# Reading a minibinder's interface, edit by edit

The starting design is a 65-residue minibinder that lays two helices against its target, phosphoribosylformylglycinamidine synthase I from unclassified Elusimicrobiota.

Target sequence: MKPKAIILRGPGTNCDIETFSSFRHAGAAPELVHINKLVSGEKNLLDYSILALPGGFSYGDDISAGKIFAVKIRKLAGNIKKFIHEGRPVIGICNGFQVLVKTGFLPENKKHKQVSTLYTNECGHFLAKWVKLKVNKKSPCIFTKNLPDEIELPIAHGEGKFIVEDKKIMDEILNENLCSLTYVENPNGSMHDIAGITNKKGNCFGLMPHPERNLFIWQNPDRKTPIKEIQAAGYQIFKNSVDYAK

Starting binder: MSIEEILDKILYILWVLYHKLSYIFKKNGDGSEESKELLEIVRDLYRKLYKIFEKEFEKYEKENN

Backbone model:
């Protein structure tokens, strides 16, 4: 049976369909589910093998669907904690990573509190470009296994600067290899070039770049790979989670 | 260039546009109905074109399997 992947939607979510396509191509049985259906109990998170918080847009720290989405995620925290504890993969992409940070799932901490922030890019501008990322082969992150030492993924964000004020938390991230992806040329001012982090089990992963926009080699405008090799690093990230959940 | 590649290029442009507009409206504190309507127009076009992209890609997979 194909692993069931639940892809959460909220108001203004846009990258849910790419994330759906990514899991389908990777051999999962994806399902788009509005977060209200989990909150109401119409759908049960624990019936799924993989949880995805897609990229895409609900913005506004003071207004927004993103803030409302984080409140709803907090209502589900007990089930999400159980999901993660049982070793089931969770991925948060861009907005989804911001939600995991805001709700205390990443960086992992005993108090389950927000201990980091994704701030306005250091340059003060919205950034949309392809970036090179170094893969930390020592990381427990299951999503970044079987990747070459360097990969390319697109970014599209204005608030991607990852900051951790508590030195103890940052030291833990670095010393336990919880940072699985770093920027080769840091575009946004993230501390220690951090582009993506995982929990200690390696099954909860958050990143600012968009793997769901790099499923196929031809999606990278600077491709040099022969045409017969059509699957890209973004595909492999989703494939790793599907294989892990089997 | 295949139809799938053409569609993906268009989708990428719209994807960037949506994210950039969303950022601009957030930064300006713009929660107006006009701003929301503009974002929804872009989102709706993107999602409609993505459905076409998926159909063309499924045809491509059949031909190359």
């Amino acid at each position: 049976m194909k692993p069931k992947a639940i892809i959460l939607r909220g108001p203004g979510t846009n990258c849910d369909i790419e994330t759906f396509s990514s899991f389908r191509h990777a051999g999962a049985a994806p399902e788009l589910v509005h977060i209200n259906k989990l909150v109401s109990g119409e759908k049960n998170l624990l019936d799924y093998s993989i949880l995805a918080l897609p990229g895409g847009f609900s913005y506004g720290d003071d207004i927004s669907a993103g803030k409302i989405f984080a409140v709803k995620i907090r209502k589900l925290a007990g089930n999400i904690k159980k999901f993660i504890h049982e070793g089931r993969p969770v991925i948060g992409i861009c907005n989804g990573f911001q939600v995991l940070v805001k709700t205390g799932f990443l960086p992992e901490n005993k108090k389950h509190k927000q201990v980091s922030t994704l701030y306005t890019n250091e340059c003060g501008h919205f950034l949309a470009k392809w970036v090179k990322l170094k893969v930390n082969k020592k990381s427990p992150c299951i999503f970044t296994k079987n990747l070459p030492d360097e990969i390319e993924l697109p970014i599209a964000h204005g608030e991607g600067k990852f900051i951790v004020e508590d030195k103890k938390i940052m030291d833990e991230i670095l010393n336990e290899n919880l940072c699985s992806l770093t920027y080769v040329e840091n575009p946004n001012g993230s501390m220690h070039d951090i582009a993506g982090i995982t929990n200690k089990k390696g099954n909860c992963f958050g990143l600012m770049p968009h793997p769901e926009r790099n499923l196929f080699i031809w999606q990278n405008p600077d491709r040099k790979t022969p045409i017969k090799e059509i699957q890209a690093a973004g595909y492999q990230i989703f494939k790793n989670s599907v294989d892990y959940a089997k | 260039m295949s139809i799938e590649e053409i569609l993906d290029k268009i989708l990428y442009i719209l994807w960037v546009l949506y994210h950039k507009l969303s950022y601009i409206f957030k930064k300006n504190g713009d929660g107006s109905e006009e701003s929301k309507e503009l974002l929804e127009i872009v989102r709706d076009l993107y999602r409609k074109l993505y459905k076409i992209f998926e159909k063309e890609f499924e045809k491509y997979e059949k031909e190359n399997n």

On the binder's first helix, Asp8 forms a salt bridge with target Arg213, while His19, Lys20 and Tyr23 gather around target Phe126. On the second, Arg47 pairs with target Asp16, and Glu54 and Glu58 with target Arg24.

All structures and binding changes here are computed, not measured. Each step edits the running best, and its edits carry forward only if predicted binding improves.

## Around target Arg213 and Ile17

Does Trp15Met/Tyr23Phe/Leu45Ala/Tyr46His weaken or strengthen the binder's grip? Trp15 touches target Pro154, Ala156, His210 and Arg213; Tyr23, target Phe126 and Gly158; and Tyr46, target Ile17 and Glu18. Leu45 has no steady partner.

It strengthens the predicted grip, and all four edits enter the running best. Met15 lies against target Cys15 and Arg213, Phe23 keeps the same neighbours, and His46 preserves a hydrogen bond to target Glu18. Smaller side chains may fit more easily, but no single edit can take the credit.

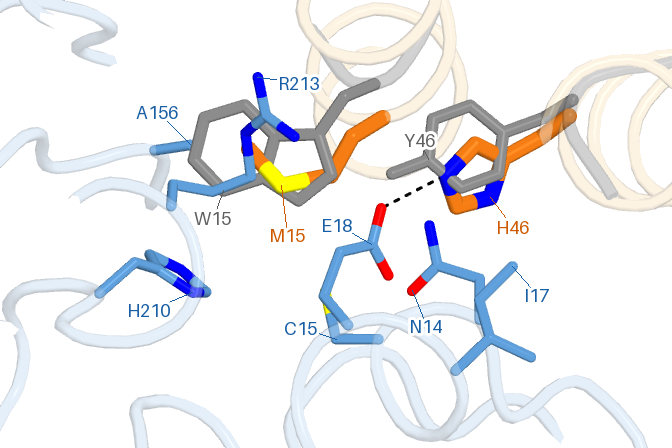
Trp15Met/Tyr46His near target Cys15, Glu18 and Arg213, with old side chains gray, new ones orange and target residues blue. These views use one predicted model apiece and draw its polar contacts as dashes; only those that persist from model to model count as bonds in the text.

Is Ser2Asp/Phe25Met/Arg47Asn/Phe57Thr a help, a hindrance or neither? Ser2 hydrogen-bonds to target Lys228, Arg47 pairs with target Asp16, and binder Phe57 rests on target His25 and Phe216. Phe25 makes no lasting contact.

A large hindrance, the model predicts, and it cannot place the binder reliably. Losing both a salt bridge and aromatic packing is a plausible cause.

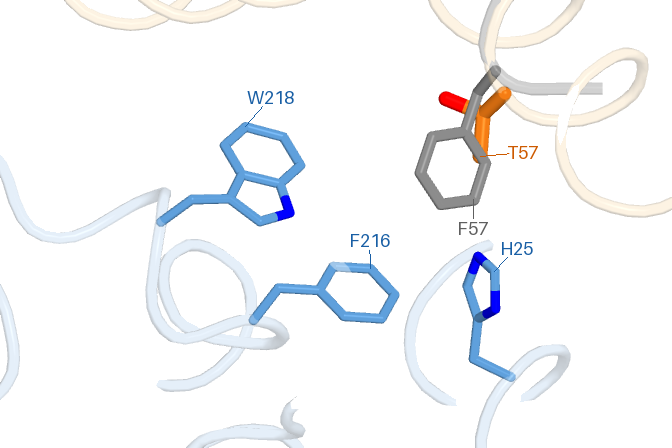
Phe57Thr, laid onto the earlier pose, near target His25, Phe216 and Trp218.

If the binder carried Asp8His/Leu11Trp, would binding get stronger? Asp8 engages target Arg213, Trp218 and Gln219, while Leu11 only grazes that arginine.

No, predicted binding is far weaker, with no dependable pose. Histidine gives up the negative charge, and tryptophan may crowd the same spot.

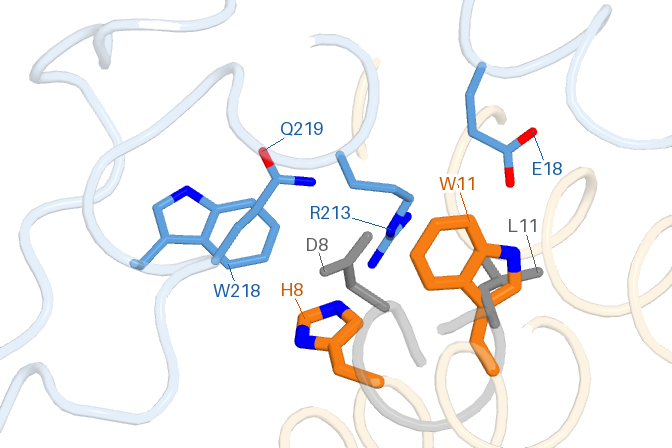
Asp8His/Leu11Trp, laid onto the earlier pose, near target Arg213, Trp218 and Gln219.

Does Glu4Ile/Lys36Asn/Arg43Ser/Phe53Glu loosen or tighten the grip? Glu4 pairs with target Lys228, Arg43 lies along target Gly12 to Asn14, and Phe53 meets target Trp218. Lys36 has no steady partner.

It loosens the computed grip. Ile4 finds target Trp218 and Ile227, but Ser43 keeps only a hydrogen bond to target Thr13, and Glu53 scarcely reaches the tryptophan. Lost packing may outweigh the gains.

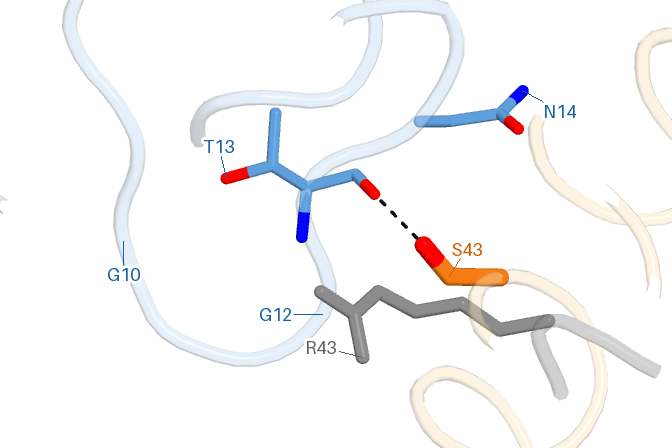
Arg43Ser beside target Gly12, Thr13 and Asn14.

What is your verdict on Asp8Glu/Tyr12His/Phe57Tyr/Tyr60Phe? Asp8 and Tyr12 share target Arg213, binder Phe57 meets target His25 and Phe216, and Tyr60 touches target Glu229.

A major predicted hindrance, leaving the pose uncertain. Glutamate retains the charge, so reach may matter at position 8, although the other edits could be responsible.

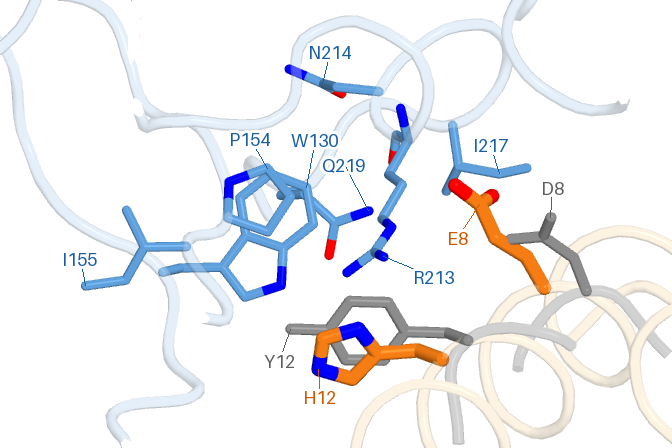
Asp8Glu/Tyr12His near target Pro154, Arg213 and Gln219.

Would Leu11Ala/Met15Ile make binding stronger? Leu11 brushes target Arg213, and Met15 lies against both it and target Cys15.

No, modelled binding weakens greatly. Neither new residue holds target Arg213, though Ile15 retains the cysteine. Methionine's long, flexible chain may reach where branched isoleucine cannot.

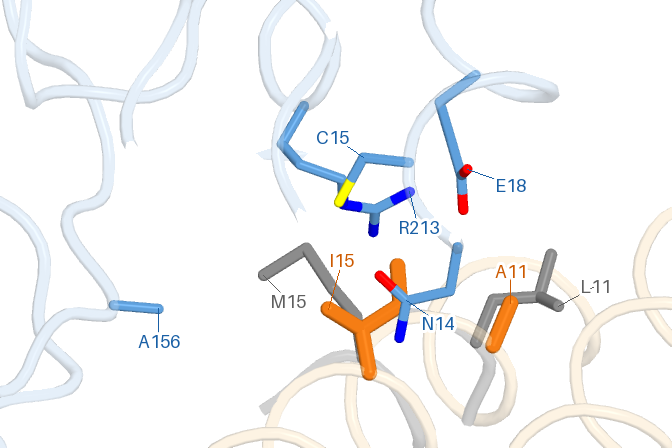
Leu11Ala/Met15Ile near target Cys15 and Arg213.

## Target Phe126 and the interface edges

Does Phe23Tyr/Glu61Leu weaken or strengthen the grip? Phe23 sits on target Phe126 and Gly158, while Glu61 skims target His25.

It strengthens the predicted grip, and both edits join the running best. The restored Tyr23 keeps the same partners, Leu61 rests against target Glu229, and binder His46 gains a hydrogen bond to target Asn14. Removing an acid near the target's glutamate may ease repulsion, though neither edit is tested alone.

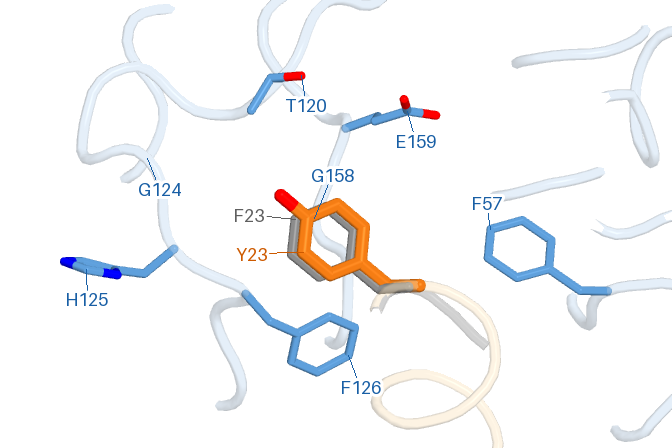
Phe23Tyr beside target Phe126 and Gly158.

Does Ile3Lys/Asp8Asn/His19Leu/Ser22Arg help, hinder or do neither? Ile3 has no regular contact, Asp8 pairs with target Arg213, and Ser22 touches target Phe57. His19 meets target Gly56 and Phe126 and hydrogen-bonds to target Ala156's backbone.

It hinders predicted binding severely. Arg22 adds hydrogen bonds to the target backbone, but Asn8 loses the salt bridge and Leu19 retains only target Phe126. The new bonds apparently cannot repay those losses.

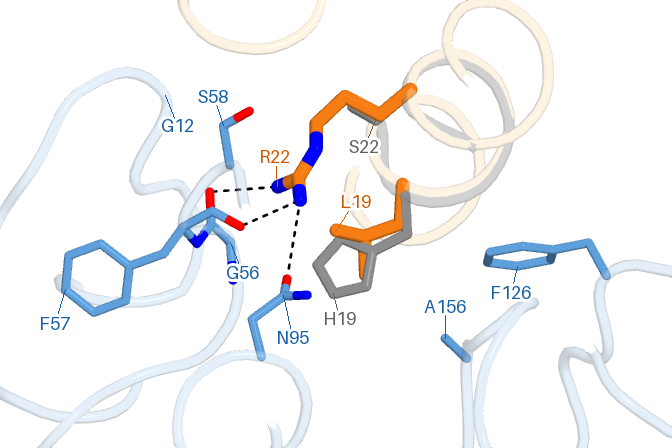
His19Leu/Ser22Arg near target Gly56, Phe57, Phe126 and Ala156.

With Phe25Tyr/Lys26Arg/Arg47Leu/Tyr60Asn, would binding get stronger? Lys26 pairs with target Glu159, Arg47 with target Asp16, and Tyr60 hydrogen-bonds to target Lys228 and Glu229. Phe25 lacks a steady partner.

No, it is expected to be much weaker. Arg26 keeps its salt bridge, but Leu47 holds only target Ile17 and Asn60 disengages. Lost polar contacts on the second helix are a likely cost.

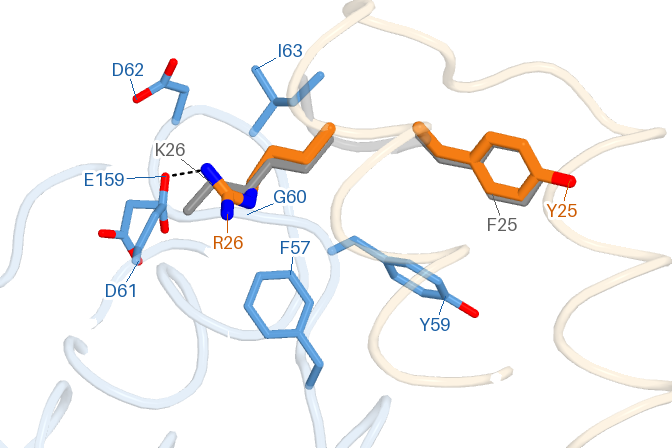
Phe25Tyr/Lys26Arg near target Phe57, Asp62 and Glu159.

Which way does Glu4Ser/Glu5Tyr/Asp8His/Phe57His move the grip? Both glutamates pair with target Lys228, Asp8 pairs with target Arg213, and binder Phe57 now touches target Phe216 and Trp218.

The computed grip weakens sharply. Tyr5, His8 and His57 still lie against target Trp218, but those salt bridges vanish. Packing seems a poor substitute for acids facing this basic patch.

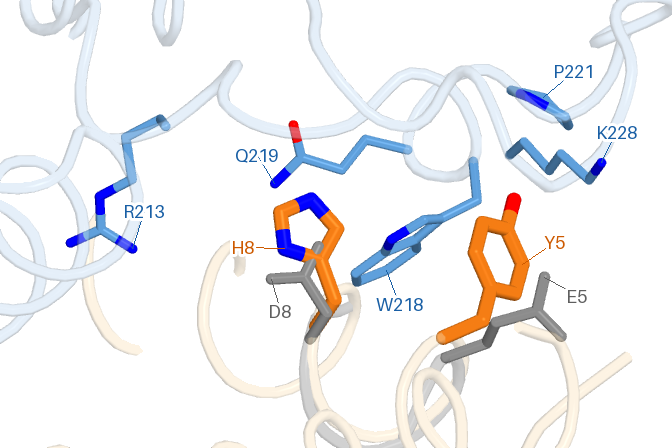
Glu5Tyr/Asp8His near target Arg213, Trp218 and Lys228.

Is Tyr18His/Tyr23Ile a help or a hindrance? Tyr18 hydrogen-bonds to the backbone of target Gly12 and Phe57, and Tyr23 covers target Phe126 and Gly158.

A large hindrance in the model. Ile23 keeps its neighbours, while His18 bonds to target Asn14 instead. Histidine is probably too short to reach tyrosine's partners, and isoleucine may pack less well than a ring.

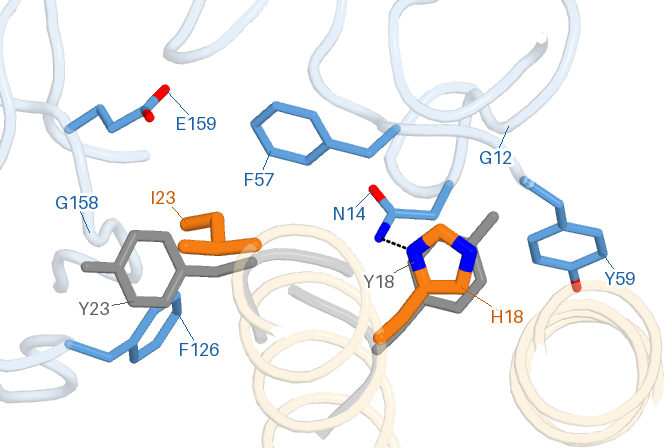
Tyr18His/Tyr23Ile near target Gly12, Asn14, Phe57 and Phe126.

Would Asp8Asn/Tyr23Trp/Ala45Leu/Glu54Asp strengthen binding? Asp8 pairs with target Arg213, Glu54 with target Arg24, and Tyr23 rests on target Phe126. Ala45 has no lasting contact.

No, predicted binding weakens. Trp23 adds target His125 and Asp54 keeps its salt bridge, but Asn8 hydrogen-bonds to target Arg213 without a complementary charge. That loss may contribute, as may binder Glu4 parting from target Lys228.

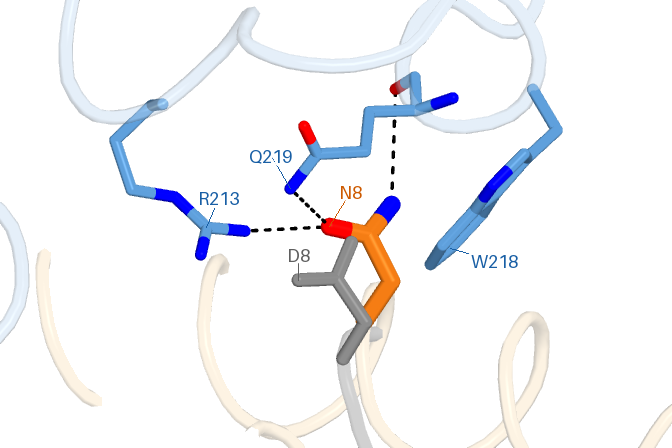
Asp8Asn beside target Arg213, Trp218 and Gln219.

Does Val16Met/Lys27Gln tighten or loosen the grip? Val16 sits against target Ala128, and Lys27 just reaches target Gly124.

It greatly loosens the modelled grip. Met16 keeps the alanine, Gln27 brushes target Glu159, and binder Tyr18 loses its bond to target Phe57. These small contact changes do not explain so large a drop.

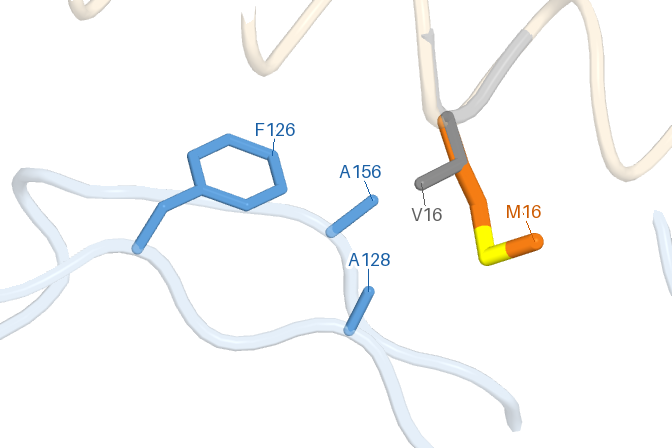
Val16Met near target Phe126, Ala128 and Ala156.

## Around target Asp62 and Asn14

How would you judge Lys20Ile/Lys26His/Leu61Arg/Asn64His? Lys20 touches target Phe126, and Lys26 target Asp62 and Glu159. Leu61 and, faintly, Asn64 meet target Glu229.

It is a major predicted hindrance. Ile20 keeps its partner, Arg61 turns to target His25, and His26 leaves the acids for target Ile63. Mostly neutral histidine probably suits this acidic patch less than lysine does.

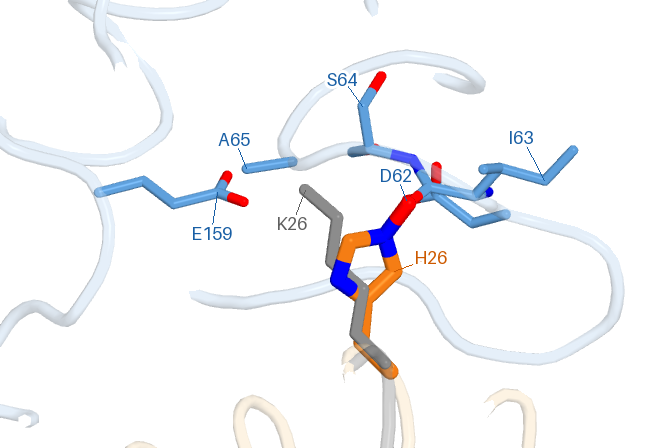
Lys26His near target Asp62, Ile63 and Glu159.

If the binder carried Lys36Asn/His46Ser, would it hold more tightly? Lys36 now lies on target Tyr59 and Gly60. His46 touches target Ile17 and hydrogen-bonds to target Asn14 and Glu18.

No, the expected hold weakens. Neither replacement keeps a steady contact, probably because both are too short.

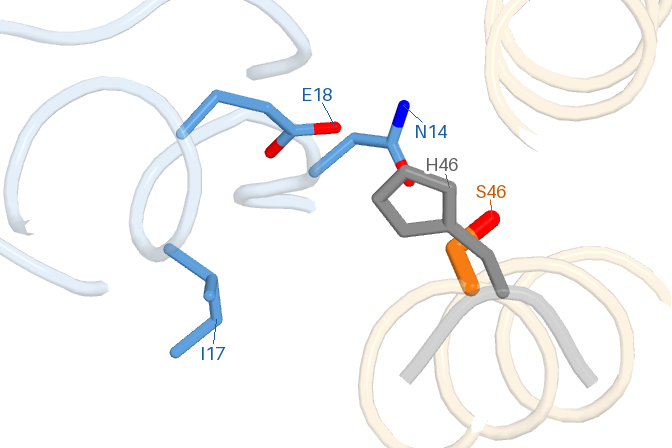
His46Ser near target Asn14, Ile17 and Glu18.

Does Met15Ser/Val16Tyr weaken or strengthen the grip? Met15 contacts target Cys15 and Arg213, and Val16 contacts target Ala128.

It weakens the predicted grip greatly, and no trustworthy pose emerges. Serine may leave a gap while tyrosine overfills the neighbouring site.

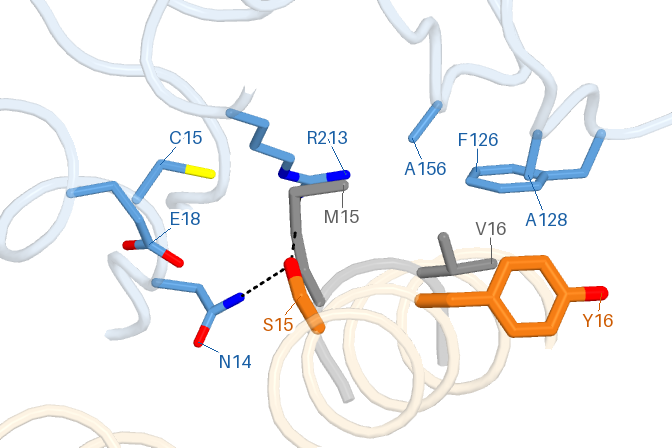
Met15Ser/Val16Tyr near target Cys15, Ala128 and Arg213.

Is Tyr18Val/Lys26Phe/Glu40Ile/Glu54Asp a help, a hindrance or neither? Tyr18 bonds to target Gly12 and Phe57, and Glu40 grazes target Tyr59. Lys26 and Glu54 pair with target Glu159 and Arg24, respectively.

A large hindrance to computed binding. Asp54 stays paired, but Ile40 disengages, Val18 merely touches target Asn14, and Phe26 only skims target Asp62. The likely cost is that hydrocarbon side chains cannot replace hydrogen bonds or a salt bridge.

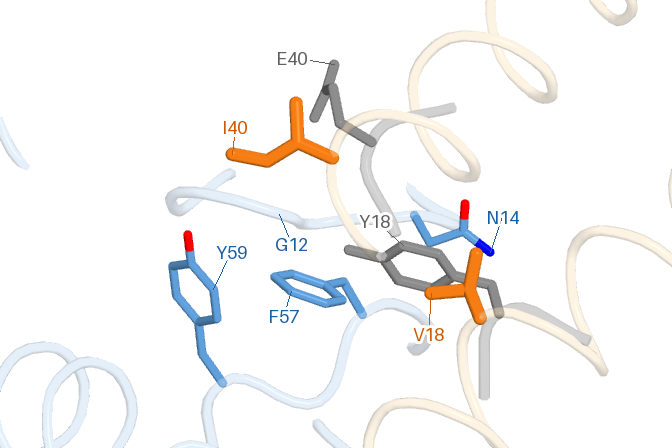
Tyr18Val/Glu40Ile near target Gly12, Asn14, Phe57 and Tyr59.

## The whole interface

The overall best carries Trp15Met/Leu45Ala/Tyr46His/Glu61Leu, with position 23 back at tyrosine. Its interface is confidently modelled, and its predicted binding is far better than the starting design's.

Final binder: MSIEEILDKILYILMVLYHKLSYIFKKNGDGSEESKELLEIVRDAHRKLYKIFEKEFEKYLKENN

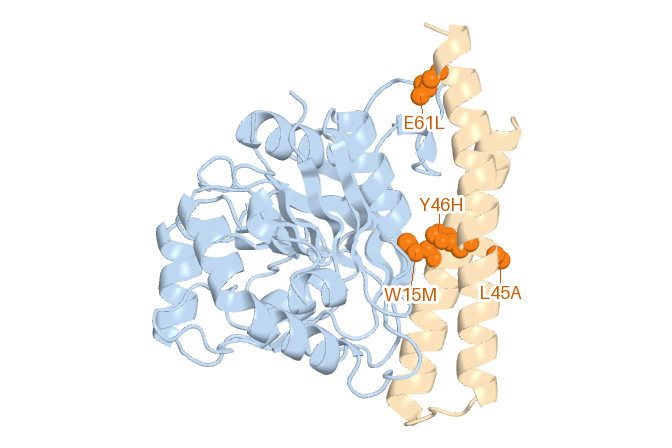
The final complex, with the target pale blue, the binder pale orange and side chains that differ from the start as orange spheres.

The predictions favor matched charges: binder Asp8 against target Arg213, Glu4 and Glu5 against target Lys228, Lys26 against target Glu159, and Arg47 against target Asp16. They also favor polar rings that both pack and hydrogen-bond, at binder Tyr18, His19, His46 and Tyr60.

For packing, they favor flexible Met15 beside target Cys15, compact Val16 against target Ala128, and aromatic rings at binder position 23, facing target Phe126, and positions 53 and 57, facing target Trp218.

Because every step combines edits, these preferences are inferences. The predictions argue against neutralizing paired charges, shortening side chains that reach hydrogen-bond partners, or enlarging binder position 16.